# Fitting a nanobody to a bacterial putative pre-16S rRNA nuclease

The surface this nanobody covers spans several strands and neighbouring helices of a bacterial putative pre-16S rRNA nuclease, mixing hydrophobic side chains with charged ones. Every structure and binding outcome here is computed rather than measured.

Target sequence: MEEKRILAIDYGSKRIGIAITDPLNMFAYPLTTLSNDSRFFENLKKIIDDYHVIKIIVGTPLKESGESSITSLAVEKFVEELKKKINLPIELIDERYSSEIAKQRIIESVKSKKRRRDKSLIDKNAAAVILEDYMKSL

Starting nanobody: DVQLVESGGGLVQPGGSLRLSCVASGFTFSLIDMGWVRQAPGKGLEWVSEINTEGSAYYADSVKGRFAISRDNAKNTLYLQMNRLKPEDTAVYYCARGEMPYGGIGYAGQGTQVTVSS

Here is the predicted structure of the unmutated complex.
Amino acid sequence: MEEKRILAIDYGSKRIGIAITDPLNMFAYPLTTLSNDSRFFENLKKIIDDYHVIKIIVGTPLKESGESSITSLAVEKFVEELKKKINLPIELIDERYSSEIAKQRIIESVKSKKRRRDKSLIDKNAAAVILEDYMKSL
Amino acid sequence: DVQLVESGGGLVQPGGSLRLSCVASGFTFSLIDMGWVRQAPGKGLEWVSEINTEGSAYYADSVKGRFAISRDNAKNTLYLQMNRLKPEDTAVYYCARGEMPYGGIGYAGQGTQVTVSS
């Protein structure tokens, strides 16, 4: 069986962060940030095809007890639409802190104040955190 | 198949300028952050510059103010304008997709040699 990629999504109302594994599925990388607009699913399909994606991970801010929040309800709606448009396995992972972890990594590794404040850099790095956590659970 | 074809390198004197190009194919260029990395003889890969899909550009401290990255999504082409070149800029330059920490994902081209020598 040919090795294929896993993609992670950090959902947001304006921007959606994307991360992807390397071909050997050993590391997670921030890939890009897409606008959350009418072309999002068209653009996602192109990325899925370009990178031979076989599975999608979506981060959700679920509580330890599994109770939904307003933010997790927005993610649930997004996942329902995603399932209608994308014929791939989709798994949700509890990632309440991915944005904060991403911000901390950017502060530690990026010296430019302008780049550290780039919201799209934060979003794609949050997706990479989500994907890393998924890979650790395997 | 993904192809990244770098060009525009050469031999220049210190203080000179070069413009590198990278023509991309096999993926949807406009959706992916792009960047440049370089490898000096006997050294590891060094991140040089990155440009996101909206055109925001970022640079390593060693090249800031001298290099300018740009992209033309209609032509699937990434550029690096290099000014005020120094001997320490001597390297093979590779264009890379946004997953730069893993070289096997980030670049696929042969690179283009830049040599800065008096």

Numbering runs sequentially along each chain, without an antibody scheme. At the start, binder Phe27 and Thr28 meet target Asp50, while binder Leu31 and Ile32 sit where a target strand and helix come together. Binder Asp33 forms a salt bridge with target Lys124, and binder Glu50 pairs with both that lysine and target Arg115. Each design is made from the best so far, called the current lead.

## Tyr58Asn/Tyr102Phe

Is Tyr58Asn/Tyr102Phe worth pursuing? Not for binding, which is predicted to be about the same.

Binder Tyr58 lies against target Lys114, Arg115 and Asp118, hydrogen bonding to the last. The smaller Asn58 keeps only the Arg115 contact. Binder position 102 merely grazes target Tyr29 with either ring. Elsewhere, binder Trp47 leaves target Arg115 and binder Asp61 meets target Lys111. The starting nanobody remains the current lead.

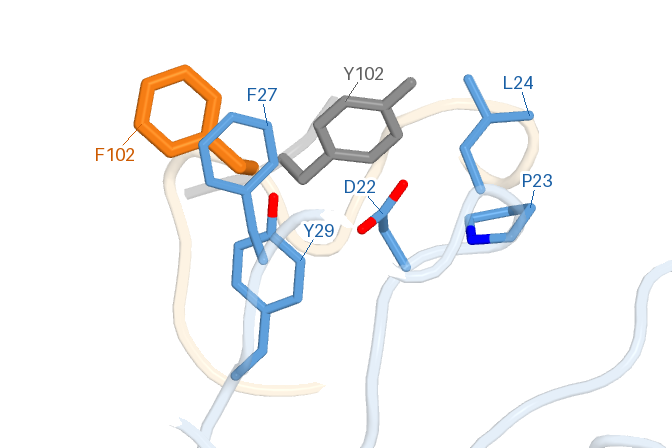
Tyr102Phe is shown near target Pro23 and Tyr29, with the old side chain gray, the new one orange and target residues blue. These views use one predicted model apiece and draw its polar contacts as dashes; only those that persist from model to model count as bonds in the text.

## Ile32Trp/Pro101Leu

What is the expected outcome of Ile32Trp/Pro101Leu? Probably greatly diminished binding.

Binder Ile32 rests against target Leu31 and Tyr51, while binder Pro101 has no consistent partner. The changed nanobody cannot be placed reliably, so its contacts are unknown. Tryptophan may be too bulky for the space isoleucine fills, though this design does not separate the two changes.

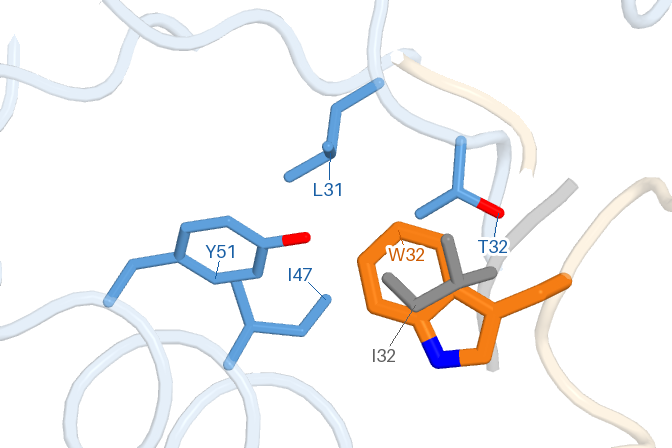
Ile32Trp is shown with target Leu31, Thr32, Ile47 and Tyr51.

## Tyr58Asn/Tyr107Asp

True or false: Tyr58Asn/Tyr107Asp weakens binding? False, it is predicted to strengthen it.

Binder Tyr107 has no stable contact, whereas Asp107 forms a salt bridge with target Arg5 and a hydrogen bond to target Tyr29. Binder Asn58 trades tyrosine's broader contacts for a hydrogen bond to target Arg115. Binder Ile32 also reaches target Ile47, and binder Asp33 settles against target Thr32 while pairing its backbone with that of target Leu31.

Since Tyr58Asn brings no gain alongside Tyr102Phe, the new charge pair is the likelier explanation. Both changes carry forward in the current lead.

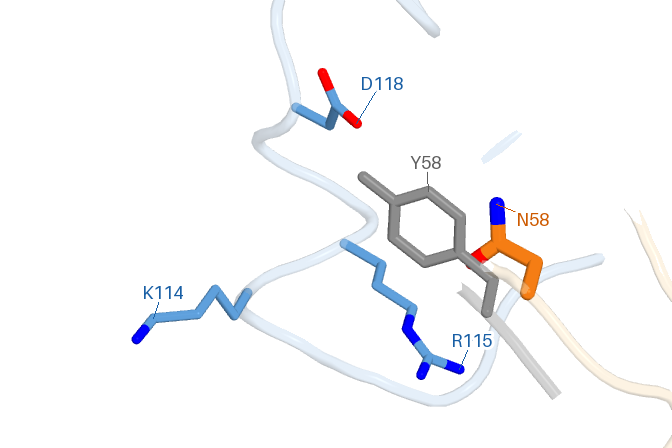
Tyr58Asn is shown with target Lys114, Arg115 and Asp118.

## Asp33Gly/Gly98Pro

How does Asp33Gly/Gly98Pro fare against the current lead? It fares worse in the prediction.

Binder Gly33 loses aspartate's salt bridge to target Lys124 and its contacts with target Leu31 and Thr32. Binder Pro98 gives up glycine's light touch on the same strand. The nanobody shifts, also breaking the salt bridges of its Glu50 and Asp107. Either the missing carboxylate or proline's constrained backbone could be responsible.

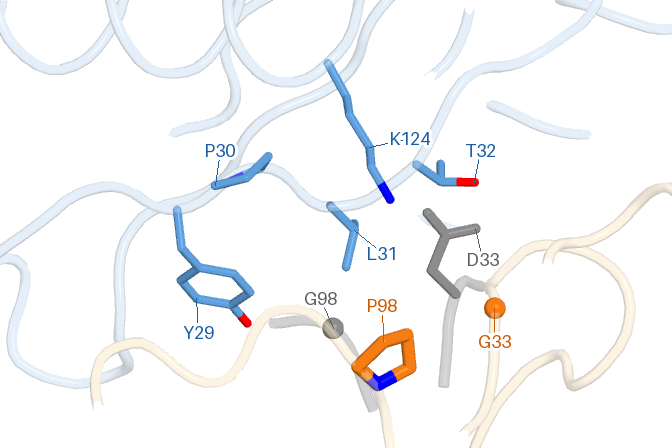
Asp33Gly/Gly98Pro is shown with target Tyr29 through Thr32 and Lys124.

## Leu31Arg/Asn52Asp

Would dropping Leu31Arg/Asn52Asp mean missing a better binder? No, predicted binding declines sharply.

Binder Leu31 leans on target Asn43 and Lys46 and makes a backbone hydrogen bond to target Thr32. Binder Asn52 has no lasting contact. No dependable arrangement emerges after the changes. Placing arginine beside a target lysine may replace useful packing with repulsion, although the added aspartate could also contribute.

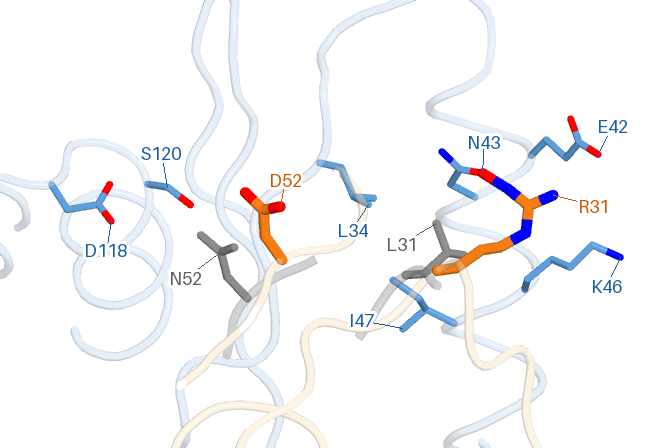
Leu31Arg/Asn52Asp is shown with target Asn43, Lys46, Asp118 and Ser120.

## Leu31Ile/Ile32Phe

Does the nanobody bind better with Leu31Ile/Ile32Phe? No, it is predicted to bind far worse.

In the current lead, these neighbours together cover target Leu31, Asn43, Lys46, Ile47 and Tyr51. Both replacements are hydrophobic, yet the nanobody's placement becomes uncertain. Shape therefore seems to matter here: isoleucine branches closer to the backbone than leucine, and phenylalanine introduces a broad, rigid ring.

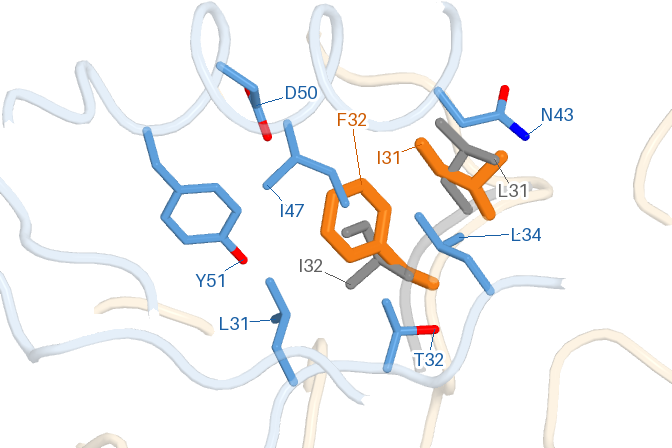
Leu31Ile/Ile32Phe is shown with target Leu31, Asn43, Ile47 and Tyr51.

## Tyr102Gly/Asp107Tyr

Is Tyr102Gly/Asp107Tyr worth pursuing for binding? No, its modelled binding is worse.

Glycine removes the binder ring lying against target Tyr29. Restoring binder Tyr107 removes the hydrogen bond to that same residue and the salt bridge to target Arg5. Binder Ile32 also loses target Ile47, and binder Asp33 loses its backbone pairing, suggesting that the loosening spreads beyond the changed positions.

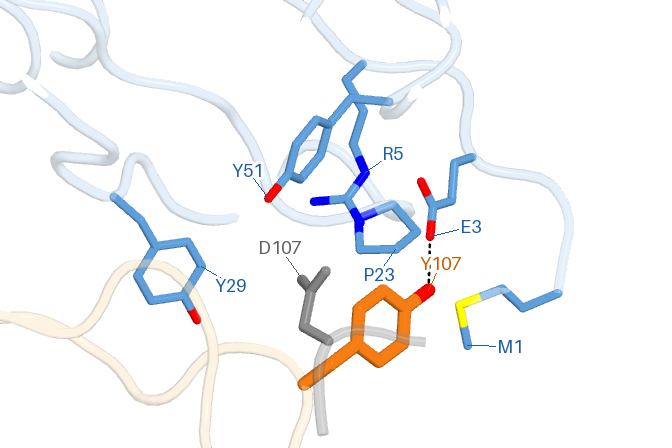
Asp107Tyr is shown with target Arg5, Tyr29 and Tyr51.

## Ile32Val/Glu50Asp

What outcome is expected from Ile32Val/Glu50Asp? Probably much weaker binding.

Each change preserves the side chain's chemistry but removes a carbon. Binder Ile32 reaches target Leu31, Ile47 and Tyr51, and binder Glu50 pairs with target Lys124. The shortened design yields no trustworthy complex, perhaps because one or both contacts depend on the original reach.

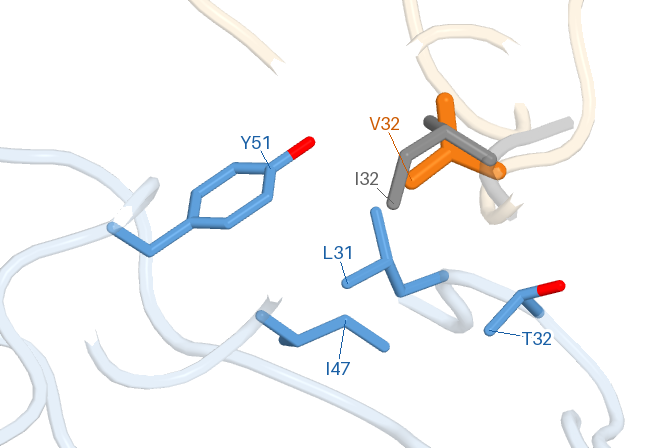
Ile32Val is shown with target Leu31, Thr32, Ile47 and Tyr51.

## Ser56Phe/Asp107Tyr

True or false: Ser56Phe/Asp107Tyr weakens binding? True, according to the prediction.

Binder Phe56 presses against target Asp118, which serine only skims, and binder Asn52 gains a hydrogen bond to target Ser120. However, binder Tyr107 again forfeits the links to target Arg5 and Tyr29. That shared loss suggests Asp107 matters to the current lead, though its reversal is never tested alone.

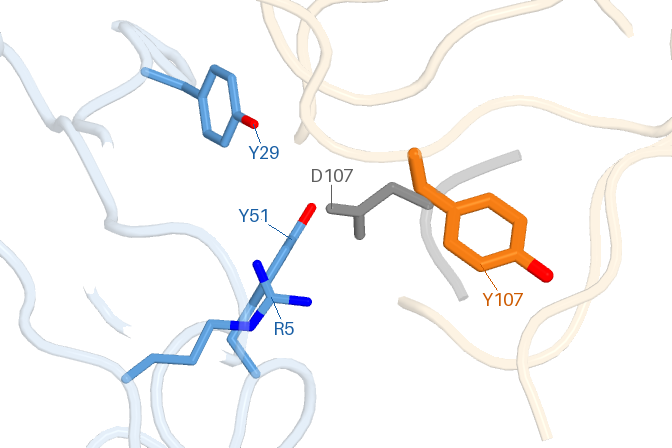
Asp107Tyr is shown beside target Arg5, Tyr29 and Tyr51.

## Phe27Lys/Leu31Trp

How does Phe27Lys/Leu31Trp compare with the current lead? It is predicted to fare far worse.

Binder Phe27 and Leu31 lie along the target helix bearing Asn43, Lys46 and Asp50. Lysine could in principle pair with that aspartate, but no reliable complex appears to support the idea. Lost aromatic packing and crowding by tryptophan are both plausible causes.

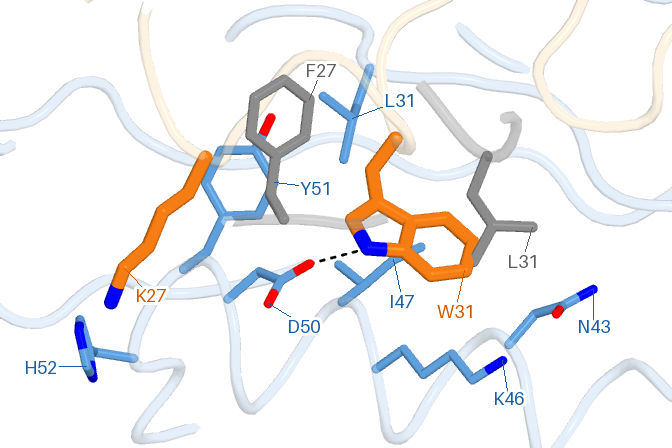
Phe27Lys/Leu31Trp is shown with target Asn43, Lys46, Ile47 and Asp50.

## Ile32Val/Asp107Tyr

Would leaving out Ile32Val/Asp107Tyr mean missing a better binder? No, computed binding falls steeply.

This design shortens the binder side chain facing target Leu31, Ile47 and Tyr51 and removes the charge paired with target Arg5. Its position on the target is unresolved. The other Asp107Tyr designs still dock in a defined way, so valine probably adds damage of its own.

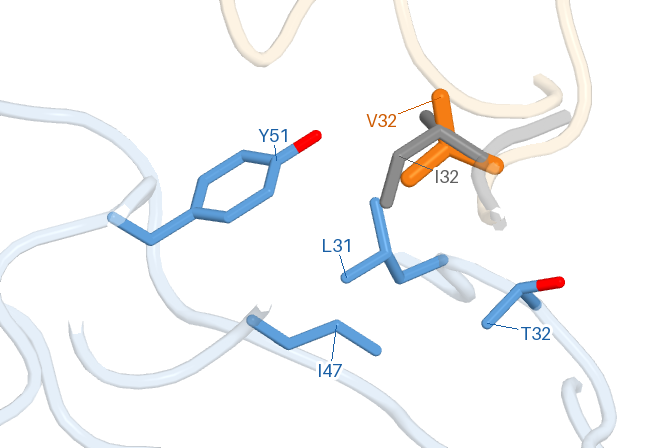
Ile32Val is shown among target Leu31, Thr32, Ile47 and Tyr51.

## Ile32Asn/Asp107Val

Does the nanobody bind better with Ile32Asn/Asp107Val? No, predicted binding is far worse.

Asparagine brings a polar amide to the hydrophobic patch that binder Ile32 occupies, and valine cannot reproduce the salt bridge from binder Asp107 to target Arg5. Either mismatch could explain why no convincing binding arrangement emerges.

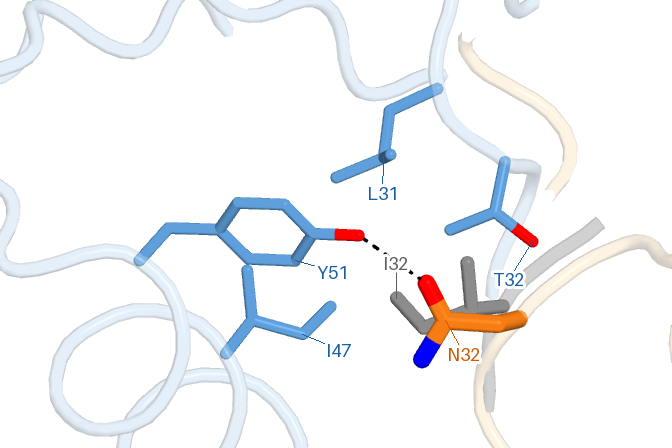
Ile32Asn is shown with target Leu31, Thr32, Ile47 and Tyr51.

## Glu50Tyr/Gly104Phe

Is Glu50Tyr/Gly104Phe worth pursuing? No, it is expected to bind much worse.

Binder Glu50 pairs with target Lys124, while binder Gly104 just brushes target Pro23. With large rings at both positions, the nanobody has no well-defined placement. The lost charge, the added bulk or both may be responsible.

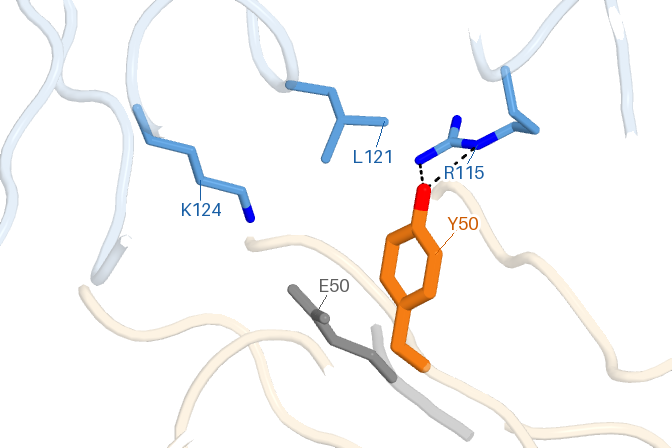
Glu50Tyr is shown with target Arg115, Leu121 and Lys124.

## Ser56Asp/Asn58Ser

What is the expected outcome of Ser56Asp/Asn58Ser? Probably diminished binding.

Binder Asp56 puts a negative charge near target Asp118, where neutral serine makes only faint contact, so repulsion is likely. Binder Ser58 scarcely reaches target Arg115 and loses asparagine's hydrogen bond. Binder Asp33 also loses its backbone pairing, and a new contact between binder Glu99 and target Lys124 apparently cannot compensate.

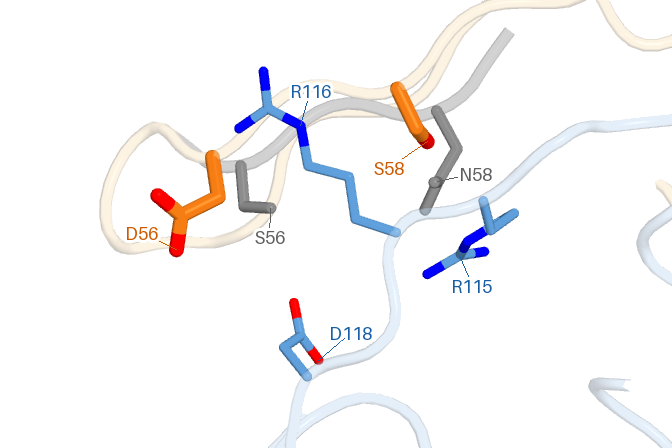
Ser56Asp/Asn58Ser is shown with target Arg115, Arg116 and Asp118.

## Pro101Leu/Gly104Ala

True or false: Pro101Leu/Gly104Ala weakens binding? False, predicted binding becomes stronger.

Binder Ala104 rests on target Tyr29, replacing glycine's glancing contact with target Pro23. Binder position 101 has no regular partner before or after. Meanwhile, binder Glu99 leaves target Pro30, settles against target Ile20 and Tyr29, and takes over the salt bridge to target Arg5 from binder Asp107. Binder Asp33 loses its backbone pairing.

Replacing proline and glycine alters the shapes a loop can adopt, which may explain the rearrangement, but neither change can be credited alone. Both carry forward in the current lead.

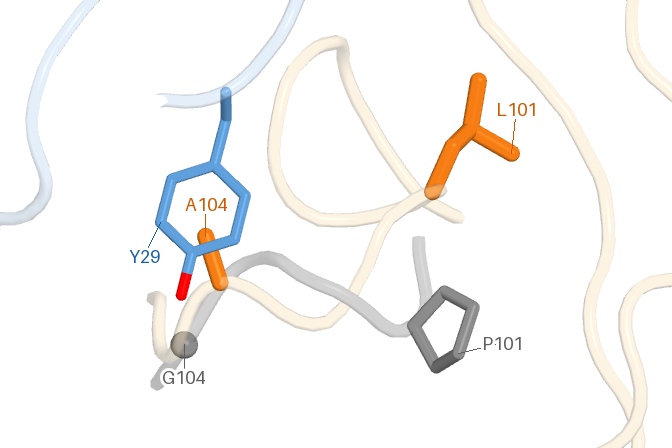
Pro101Leu/Gly104Ala is shown with target Tyr29, the old binder overlaid on the new pose.

## Glu50Asp/Gly98Ile

How does Glu50Asp/Gly98Ile fare against the current lead? Far worse, by prediction.

Binder Asp50 pairs with target Arg115 instead of Lys124, and binder Ile98 bears on target Leu31, which glycine hardly touches. However, binder Ile32 loses target Ile47, and binder Asp33 loses its packing and hydrogen bond with target Thr32. The added bulk may wedge these residues apart, or the switched salt bridge may seat the nanobody less well.

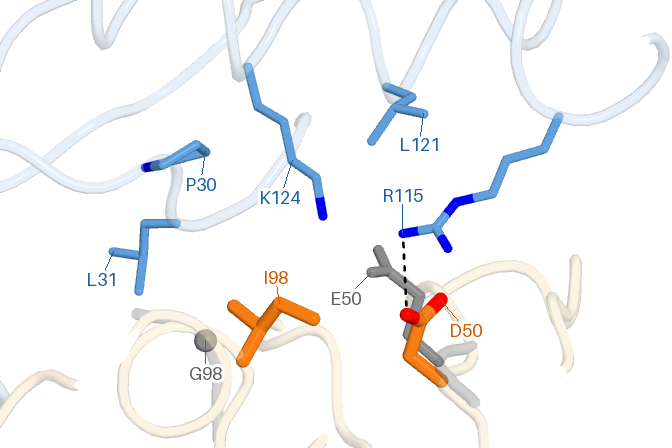
Glu50Asp/Gly98Ile is shown with target Pro30, Leu31, Arg115 and Lys124.

## Gly98Trp/Tyr102Trp

Would dropping Gly98Trp/Tyr102Trp mean missing a better binder? No, modelled binding declines greatly.

Binder Gly98 skims target Pro30 and Leu31. Binder Tyr102 now lies against target Pro30 and Lys124, hydrogen bonding to the lysine. The changed design cannot be positioned with confidence. There may be too little room at binder position 98, consistent with the proline and isoleucine designs, and Trp102 may not preserve tyrosine's hydrogen bond.

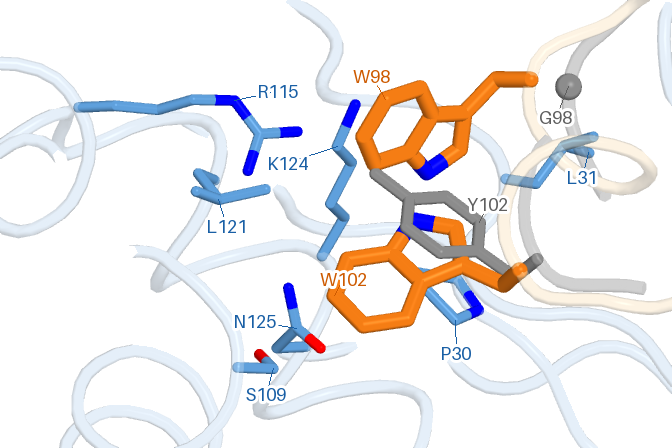
Gly98Trp/Tyr102Trp is shown with target Pro30, Leu31, Leu121 and Lys124.

## What this target wants from a binder

The best design carries Tyr58Asn/Pro101Leu/Gly104Ala/Tyr107Asp. It has a confidently modelled interface and is predicted to bind far better than the starting nanobody.

Final sequence: DVQLVESGGGLVQPGGSLRLSCVASGFTFSLIDMGWVRQAPGKGLEWVSEINTEGSANYADSVKGRFAISRDNAKNTLYLQMNRLKPEDTAVYYCARGEMLYGAIGDAGQGTQVTVSS

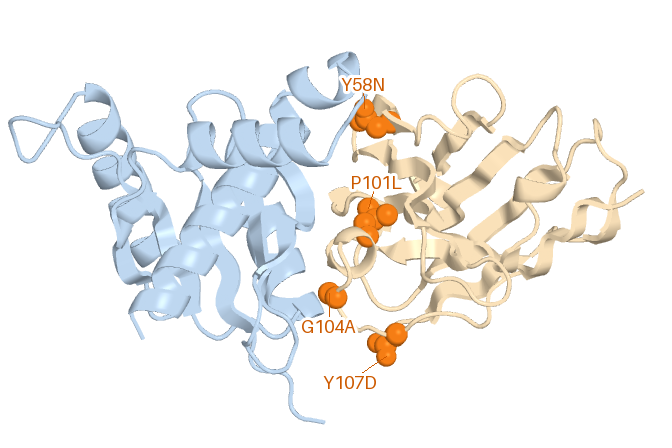
The final complex shows the target in pale blue and the binder in pale orange, with side chains that differ from the start as orange spheres.

The predictions favor a closely fitted hydrophobic centre. Binder Leu31 and Ile32 meet around target Ile47, with binder Phe27 and Thr28 alongside at target Asp50. Every design that alters binder position 31 or 32 fares far worse, even with conservative replacements. Because changes come in pairs, all preferences for single positions remain inferences.

Around that centre, the predictions favor acidic side chains that reach positive partners: binder Asp33 and Glu50 for target Lys124, and binder Glu99 for target Arg5. Binder Asp107 fills the latter role earlier, but is not among the final contacts. Binder Tyr102 adds packing and a hydrogen bond at target Lys124, the small binder Ala104 suits target Tyr29, and the polar binder Asn58 meets target Arg115 and Asp118.

The predictions argue against replacing binder Gly98, shortening or neutralizing binder Glu50, placing negative charge beside target Asp118, or leaving target Arg5 without an acidic partner.